# Side-chain preferences of a nanobody against a bacterial nucleotidyl transferase domain protein

The target is a bacterial protein containing a polymerase nucleotidyl transferase domain, and the sequence used may cover only part of it.

Target sequence: MQKKLSSSVKIFYPQYSKEEVLEKIREALPQLSENLPLVLVVLFGSYAKGNFTAFSDIDLLVVYEDPIREDAFKIVKKSIRLRGLEPHVYSLSEFKEMENTISKMIENGVIILDKTK

Starting nanobody (VHH): EVQLVESGGGVVQPGGSLRLSCAASGFTFDSYAMYWYRQAAGIERELIASILFVGLTGYVDSVKGRFTISRDNSENTMYLQMNSLRAEDTGLYYCAASTIYIAVGTTATADYWGQGTLVTVSS

Backbone model:
């Protein structure tokens, strides 16, 4: 017997739960830390709040120790293989310069940093 | 069981100093951001100082330069050194903890709370 849903209803589900996103990021942190000296990692936006949809970005703050690395964004993208990942990558000096703006952006975000120093 | 226990509150004259402590137990301290909230009579609690587990700090403008937050992860303890105290600093001071980033100057809630310690600044 065929189960038939209405052809006018299409349901799109997110590929990952919040918990799966957190787990995948945590699993990637050791290798990411070998290539970029991490200070702070925060999941924010809809995934942190739990109101994400199938099309939501996975917003992630990554702060690394000075000096500025031109390859930092690329390193983060390569190390954390999540579809829809939107990294926001700053050196510590850049983070402090923009602290007010970034603090508002990441408010109520989930802090993920594994302290490697 | 999670416990946060504040101490160090008291009565002090304007211009004086106090050091508040918050002893934490029942969770992995170095995975939590720690927060000091202040509640004056008739006003909502306000987050006045924050410290992340990597030592990054935040302060509201009204205490910046006078208050210093610190943490000793080996002793599971957070501190608030309060200098140059003013009458408007009078209130109940709460230690709080969360795995969530909370911006200073908000009334947003944390995961765990202490019972509060009273600070009275009177002339």
């Amino acid at each position: 017997m065929q189960k038939k849903l209405s052809s006018s209803v299409k349901i799109f589900y997110p590929q990952y739960s919040k918990e799966e996103v957190l787990e995948k990021i945590r699993e990637a942190l050791p290798q990411l830390s070998e290539n970029l000296p991490l200070v702070l990692v925060v999941l924010f936006g809809s995934y942190a709040k739990g109101n994400f949809t199938a099309f939501s970005d996975i917003d992630l703050l990554v702060v690394y120790e000075d000096p500025i690395r031109e390859d930092a964004f690329k390193i983060v993208k390569k190390s954390i293989r999540l579809r829809g990942l939107e990294p926001h990558v700053y050196s510590l000096s850049e983070f402090k310069e923009m602290e007010n703006t970034i603090s508002k952006m990441i408010e109520n975000g989930v802090i993920i940093l594994d302290k490697t120093k | 069981e999670v416990q946060l226990v504040e101490s160090g509150g008291g009565v002090v004259q304007p211009g004086g100093s106090l050091r508040l402590s918050c002893a934490a137990s029942g969770f992995t301290f170095d995975s939590y951001a720690m927060y000091w909230y202040r509640q004056a009579a008739g006003i909502e609690r306000e987050l006045i100082a924050s410290i992340l587990f990597v030592g990054l700090t935040g302060y509201v403008d009204s205490v910046k330069g006078r208050f210093t937050i610190s943490r000793d992860n080996s002793e599971n303890t957070m501190y608030l050194q309060m200098n140059s105290l003013r009458a408007e600093d009078t209130g109940l001071y709460y230690c709080a903890a969360s795995t969530i980033y909370i911006a200073v100057g908000t009334t947003a809630t944390a995961d765990y709370w202490g019972q509060g310690t009273l600070v009275t600044v009177s002339s």

The site combines the target's strand from Val110 to Lys115 and its flanking loops with the strand residues Val39 and Leu40 and a helical surface that includes Phe95, Glu99, Ser103 and Ile106. Numbering is sequential along each chain. All structures and binding effects described here are inferred by computation, and none has been measured. Each candidate is made from, and compared with, the best design so far, called the baseline.

## 1. Leu52 to Tyr and Tyr101 to Val

Changing Leu52 to Tyr in CDR2 and Tyr101 to Val in CDR3 gives a candidate predicted to bind far worse. In the baseline, Leu52 rests against target Leu40, while Tyr101 hydrogen-bonds to target Ser103 and lies against Ile106, Glu107 and Ile111. The candidate cannot be placed reliably. Crowding at 52 and loss of the ring at 101 are both plausible causes.

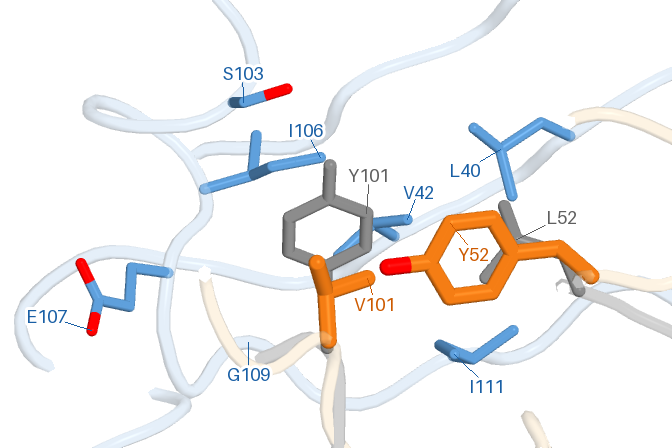
Tyr101 to Val and Leu52 to Tyr, overlaid on the baseline pose near target Leu40, Ser103 and Ile111, with old side chains gray, new ones orange and target residues blue. Here and below, any dashes link polar atoms that lie close in one sampled model; the description keeps to bonds found in a majority of the models.

## 2. Ile100 to Val and Tyr101 to His

With Ile100 to Val and Tyr101 to His, the design is far inferior by the score. Ile100 originally contacts target Asn108, and the Tyr101 backbone pairs with target Asn108 and Gly109. Both replacements offer less nonpolar surface, which may matter, but no dependable pose emerges.

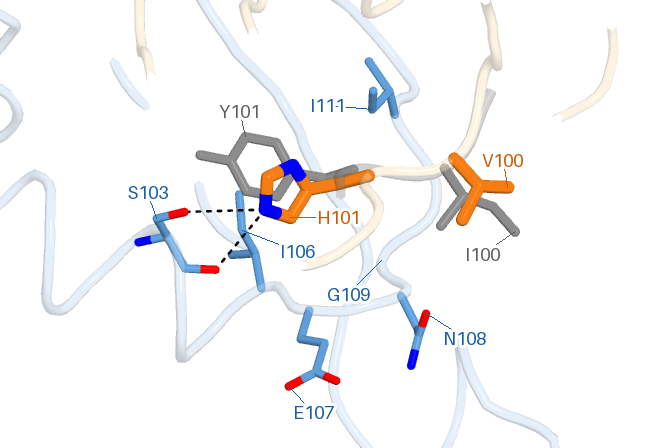
Tyr101 to His and Ile100 to Val, beside target Ser103, Ile106, Asn108 and Ile111.

## 3. Thr99 to Val and Ala108 to Tyr

The candidate combining Thr99 to Val and Ala108 to Tyr, both in CDR3, is predicted to bind much worse. In the baseline, Thr99 pairs its backbone with that of target Ile111, and binder Ala108 makes no lasting contact. The new pose is uncertain, and the lost hydroxyl cannot be separated from the added ring.

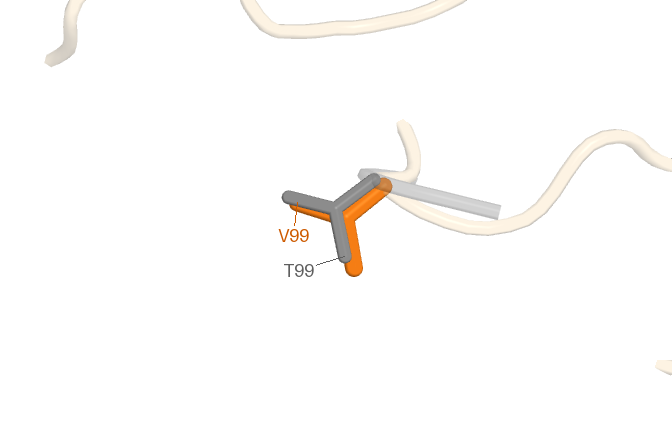
Thr99 to Val, with no target residue near enough to draw.

## 4. Thr99 to Asn

Thr99 to Asn alone is superior by the score and becomes the baseline. The backbone hydrogen bond to target Ile111 persists, and binder Phe53 gains contact with target Asp114. The amide finds no target partner of its own, so it may help indirectly, through the shape of the loop.

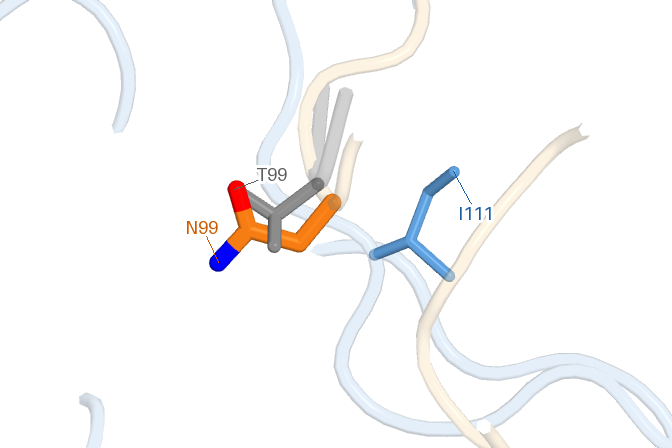
Thr99 to Asn, next to target Ile111.

## 5. Val54 to Gly

Replacing Val54 with Gly in CDR2 leaves predicted binding about the same, and the baseline stands. Packing against target Val39 and a backbone hydrogen bond to Asp114 disappear. The pose shifts, bringing binder Phe53 against target Ile111 and binder Leu56 against target Leu40, which may compensate.

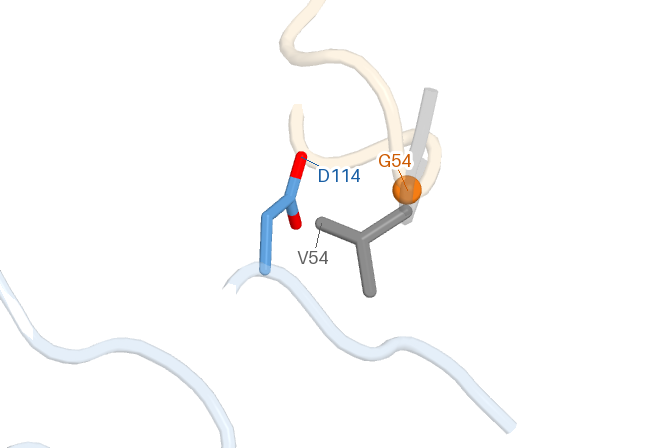
Val54 to Gly near target Asp114, with the baseline overlaid on the new pose.

## 6. Ser31 to Asp

Ser31 to Asp, in CDR1, yields a nanobody predicted to bind far worse. The serine only grazes target Ile111, Ile112 and Asp114. A carboxylate could be unwelcome beside these nonpolar and acidic groups, although there is no trustworthy pose to confirm it.

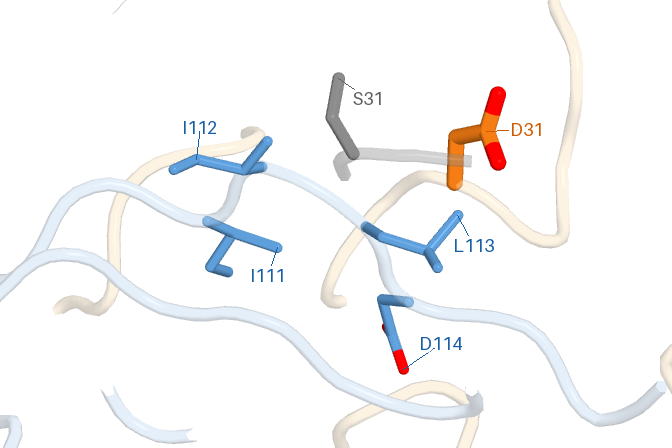
Ser31 to Asp, overlaid on the baseline pose beside target Ile111 through Asp114.

## 7. Leu56 to Asn

The CDR2 edit Leu56 to Asn is inferior by the score. Asparagine keeps the contacts with target Phe95 and Glu99 and adds a hydrogen bond to the latter. That bond apparently does not repay the loss of a nonpolar side chain against the aromatic ring.

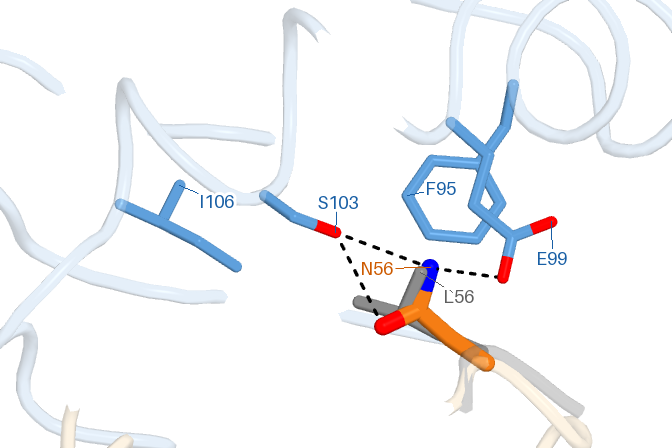
Leu56 to Asn, with target Phe95, Glu99, Ser103 and Ile106.

## 8. Asp30 to Arg

Asp30 to Arg, in CDR1, is roughly level by the score and is not kept. Backbone pairing with target Asp114 gives way to glancing contact with Leu113 and Lys117. The pose moves, and binder Phe53 trades target Asp114 and Lys115 for Leu113, seemingly an even exchange.

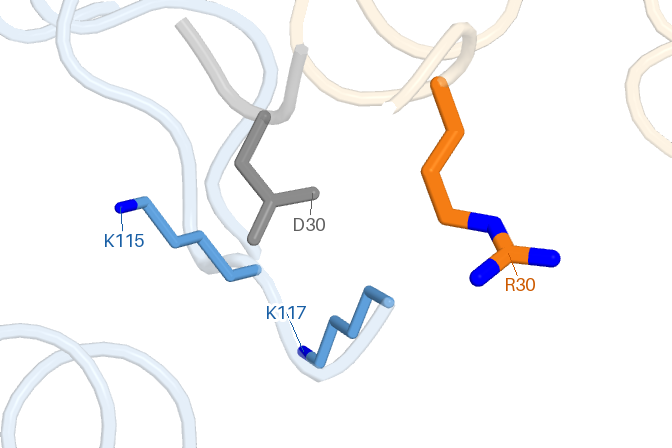
Asp30 to Arg near target Lys115 and Lys117, with the baseline overlaid on the new pose.

## 9. Phe29 to Thr and Thr107 to Ser

Carrying Phe29 to Thr in CDR1 and Thr107 to Ser in CDR3, this candidate is predicted to bind better, and both edits enter the baseline. Phe29 only brushes target Asp114, and neither new residue holds a steady contact. The contacts do not explain the gain or assign it to either edit.

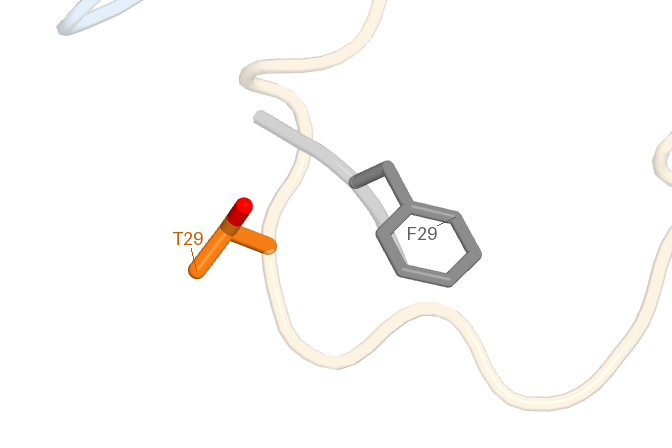
Phe29 to Thr, with no target residue within drawing range.

## 10. Thr57 to Arg

With Thr57 to Arg in CDR2, the nanobody is predicted to bind worse. Both side chains scarcely reach target Glu99, so the positive charge gains no steady salt bridge. The cause of the decline is unclear.

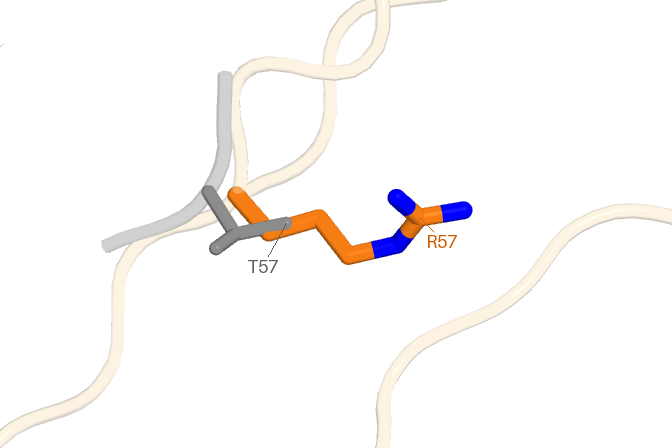
Thr57 to Arg, with no target residue close enough to show.

## 11. Leu52 to Val and Ser98 to Leu

Leu52 to Val, paired with Ser98 to Leu in CDR3, is far inferior by the score. The shorter valine nearly loses touch with target Leu40 and Asp114, while position 98 gives up a faint contact with target Ile111. Binder Ile100 also leaves target Val110. Poorer packing may outweigh a new hydrogen bond from binder Asn73 to target Thr116, though either edit could be responsible.

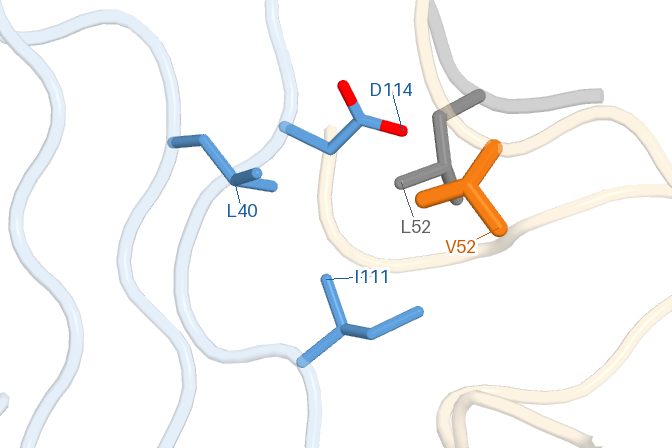
Leu52 to Val, with target Leu40, Ile111 and Asp114.

## 12. Phe53 to Asn and Ile100 to Asn

Together, Phe53 to Asn in CDR2 and Ile100 to Asn in CDR3 give a design predicted to bind worse. Both amides hydrogen-bond to the target backbone, Asn53 at Asp114 and Asn100 at Asn108 and Gly109. Packing against target Lys115, Asn108 and Val110 is lost, however, and the new polar contacts seem insufficient to replace it.

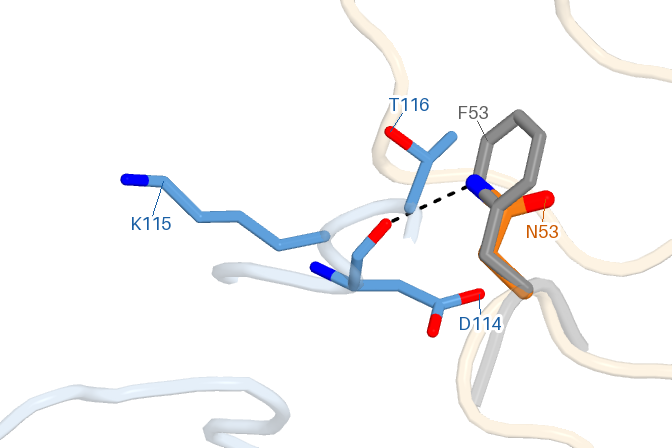
Phe53 to Asn, beside target Asp114, Lys115 and Thr116.

## 13. Val54 to Tyr

By the score, Val54 to Tyr is greatly inferior. Tyrosine keeps contact with target Val39, reaches Lys115 and hydrogen-bonds to Glu65, but leaves Phe95, which valine touches in this baseline. Binder Leu56 also loses target Glu99 and Ser103, suggesting that the ring pushes CDR2 off the helical surface.

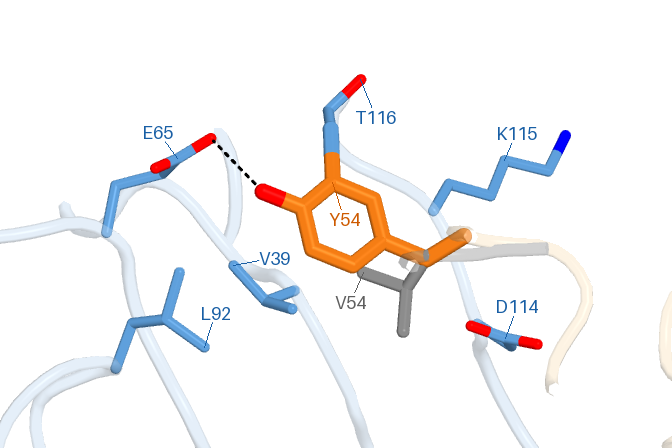
Val54 to Tyr near target Val39, Glu65 and Lys115, with the baseline overlaid on the new pose.

## 14. Phe53 to Ser

The candidate with Phe53 to Ser is predicted to bind better and becomes the baseline. Serine gives up packing against target Lys115 and Thr116, keeps the main-chain hydrogen bond to Asp114, and bonds its hydroxyl to that residue's backbone. A small polar group appears to suit this strand. Asparagine bonds similarly in candidate 12, whose decline may therefore reflect its larger size or the accompanying edit at 100.

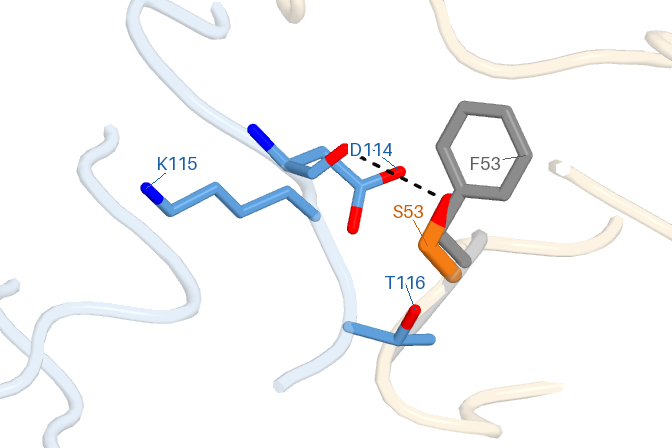
Phe53 to Ser, beside target Asp114, Lys115 and Thr116.

## 15. Val54 to Trp

Val54 to Trp produces a design predicted to bind far worse. The indole contacts target Val39, Glu65 and Lys117 and bonds to the Lys115 backbone, but the Phe95 contact and the backbone hydrogen bond to Asp114 are lost. As with tyrosine, the ring seems too large for the space valine occupies.

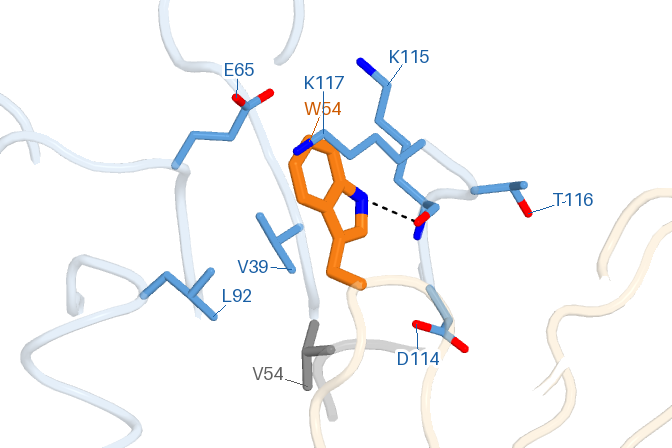
Val54 to Trp, among target Val39, Glu65, Asp114, Lys115 and Lys117.

## 16. Asn99 to Leu

Changing Asn99 to Leu is far inferior by the score. Backbone pairing with target Ile111 survives, but binder Asp30 loses its pairing with target Asp114, while binder Ser31 gains contacts with target Leu113 and Asp114. A nonpolar side chain at 99 may thus disturb how the other loops sit.

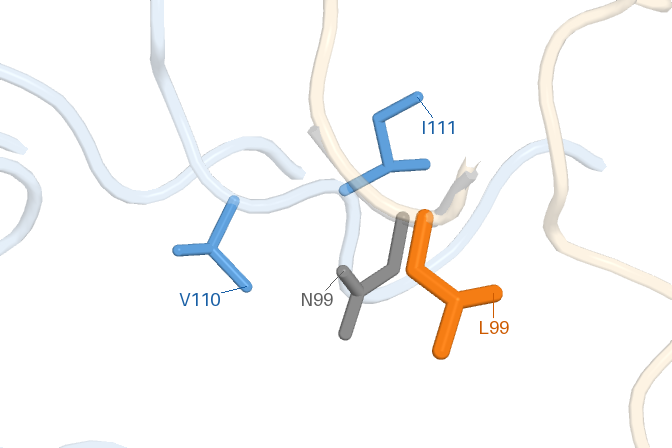
Asn99 to Leu, next to target Val110 and Ile111.

## 17. Asp30 to Lys

With Asp30 to Lys, the candidate is predicted to bind worse. Lysine loses the backbone pairing with target Asp114 and the packing against Lys115, whose positive charge may repel it. Arginine is tolerated here in an earlier baseline with a shifted pose, so any charge penalty probably depends on context.

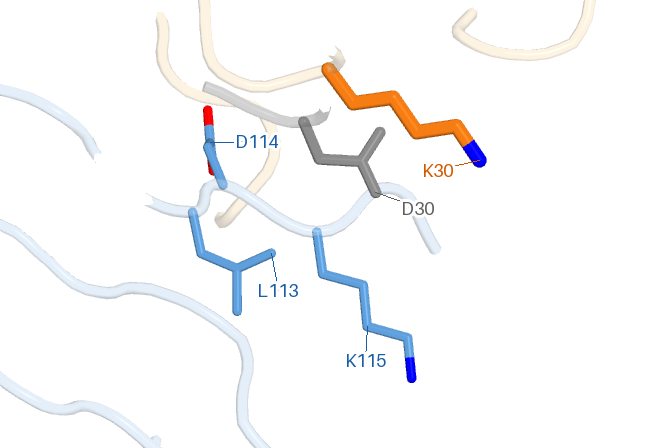
Asp30 to Lys, with target Leu113, Asp114 and Lys115.

## The resulting design and the target's preferences

Candidate 14 is the best overall and is predicted to bind far better than the starting nanobody. It carries Phe29 to Thr, Phe53 to Ser, Thr99 to Asn and Thr107 to Ser.

Final sequence: EVQLVESGGGVVQPGGSLRLSCAASGFTTDSYAMYWYRQAAGIERELIASILSVGLTGYVDSVKGRFTISRDNSENTMYLQMNSLRAEDTGLYYCAASNIYIAVGTSATADYWGQGTLVTVSS

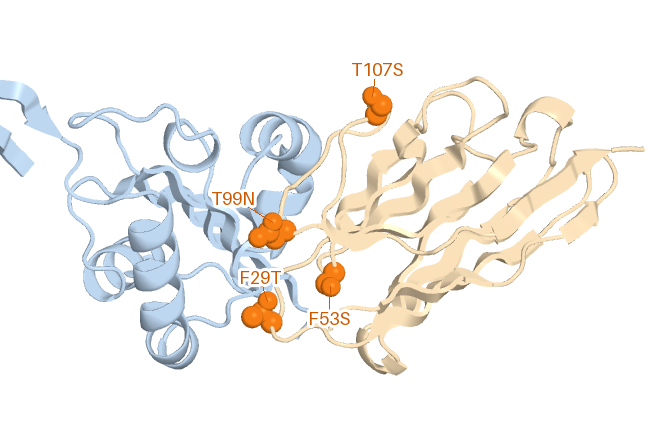
The whole final complex, with the target pale blue, the binder pale orange and side chains that differ from the start as orange spheres.

The predictions favor a binder that follows the target's strand and adjoining loop with backbone hydrogen bonds: binder positions 30, 53 and 54 to target Asp114, position 99 to Ile111, and position 101 to Asn108 and Gly109. The best-supported side-chain choices are compact and polar, namely serine at 53 and asparagine at 99, with aspartate retained at 30 and serine at 31.

Around these bonds, the predictions favor moderate nonpolar side chains, with binder Val54 against target Val39 and Phe95, and binder Leu56 against Phe95. Binder Leu52, Ile100 and Tyr101 also supply packing and appear worth keeping, although they are tested only in paired edits. The predictions disfavor large aromatics at 54, aspartate at 31, leucine at 99, asparagine at 56, arginine at 57 and lysine at 30. An added hydrogen bond is not enough on its own, since several candidates gain one and are still predicted to bind worse.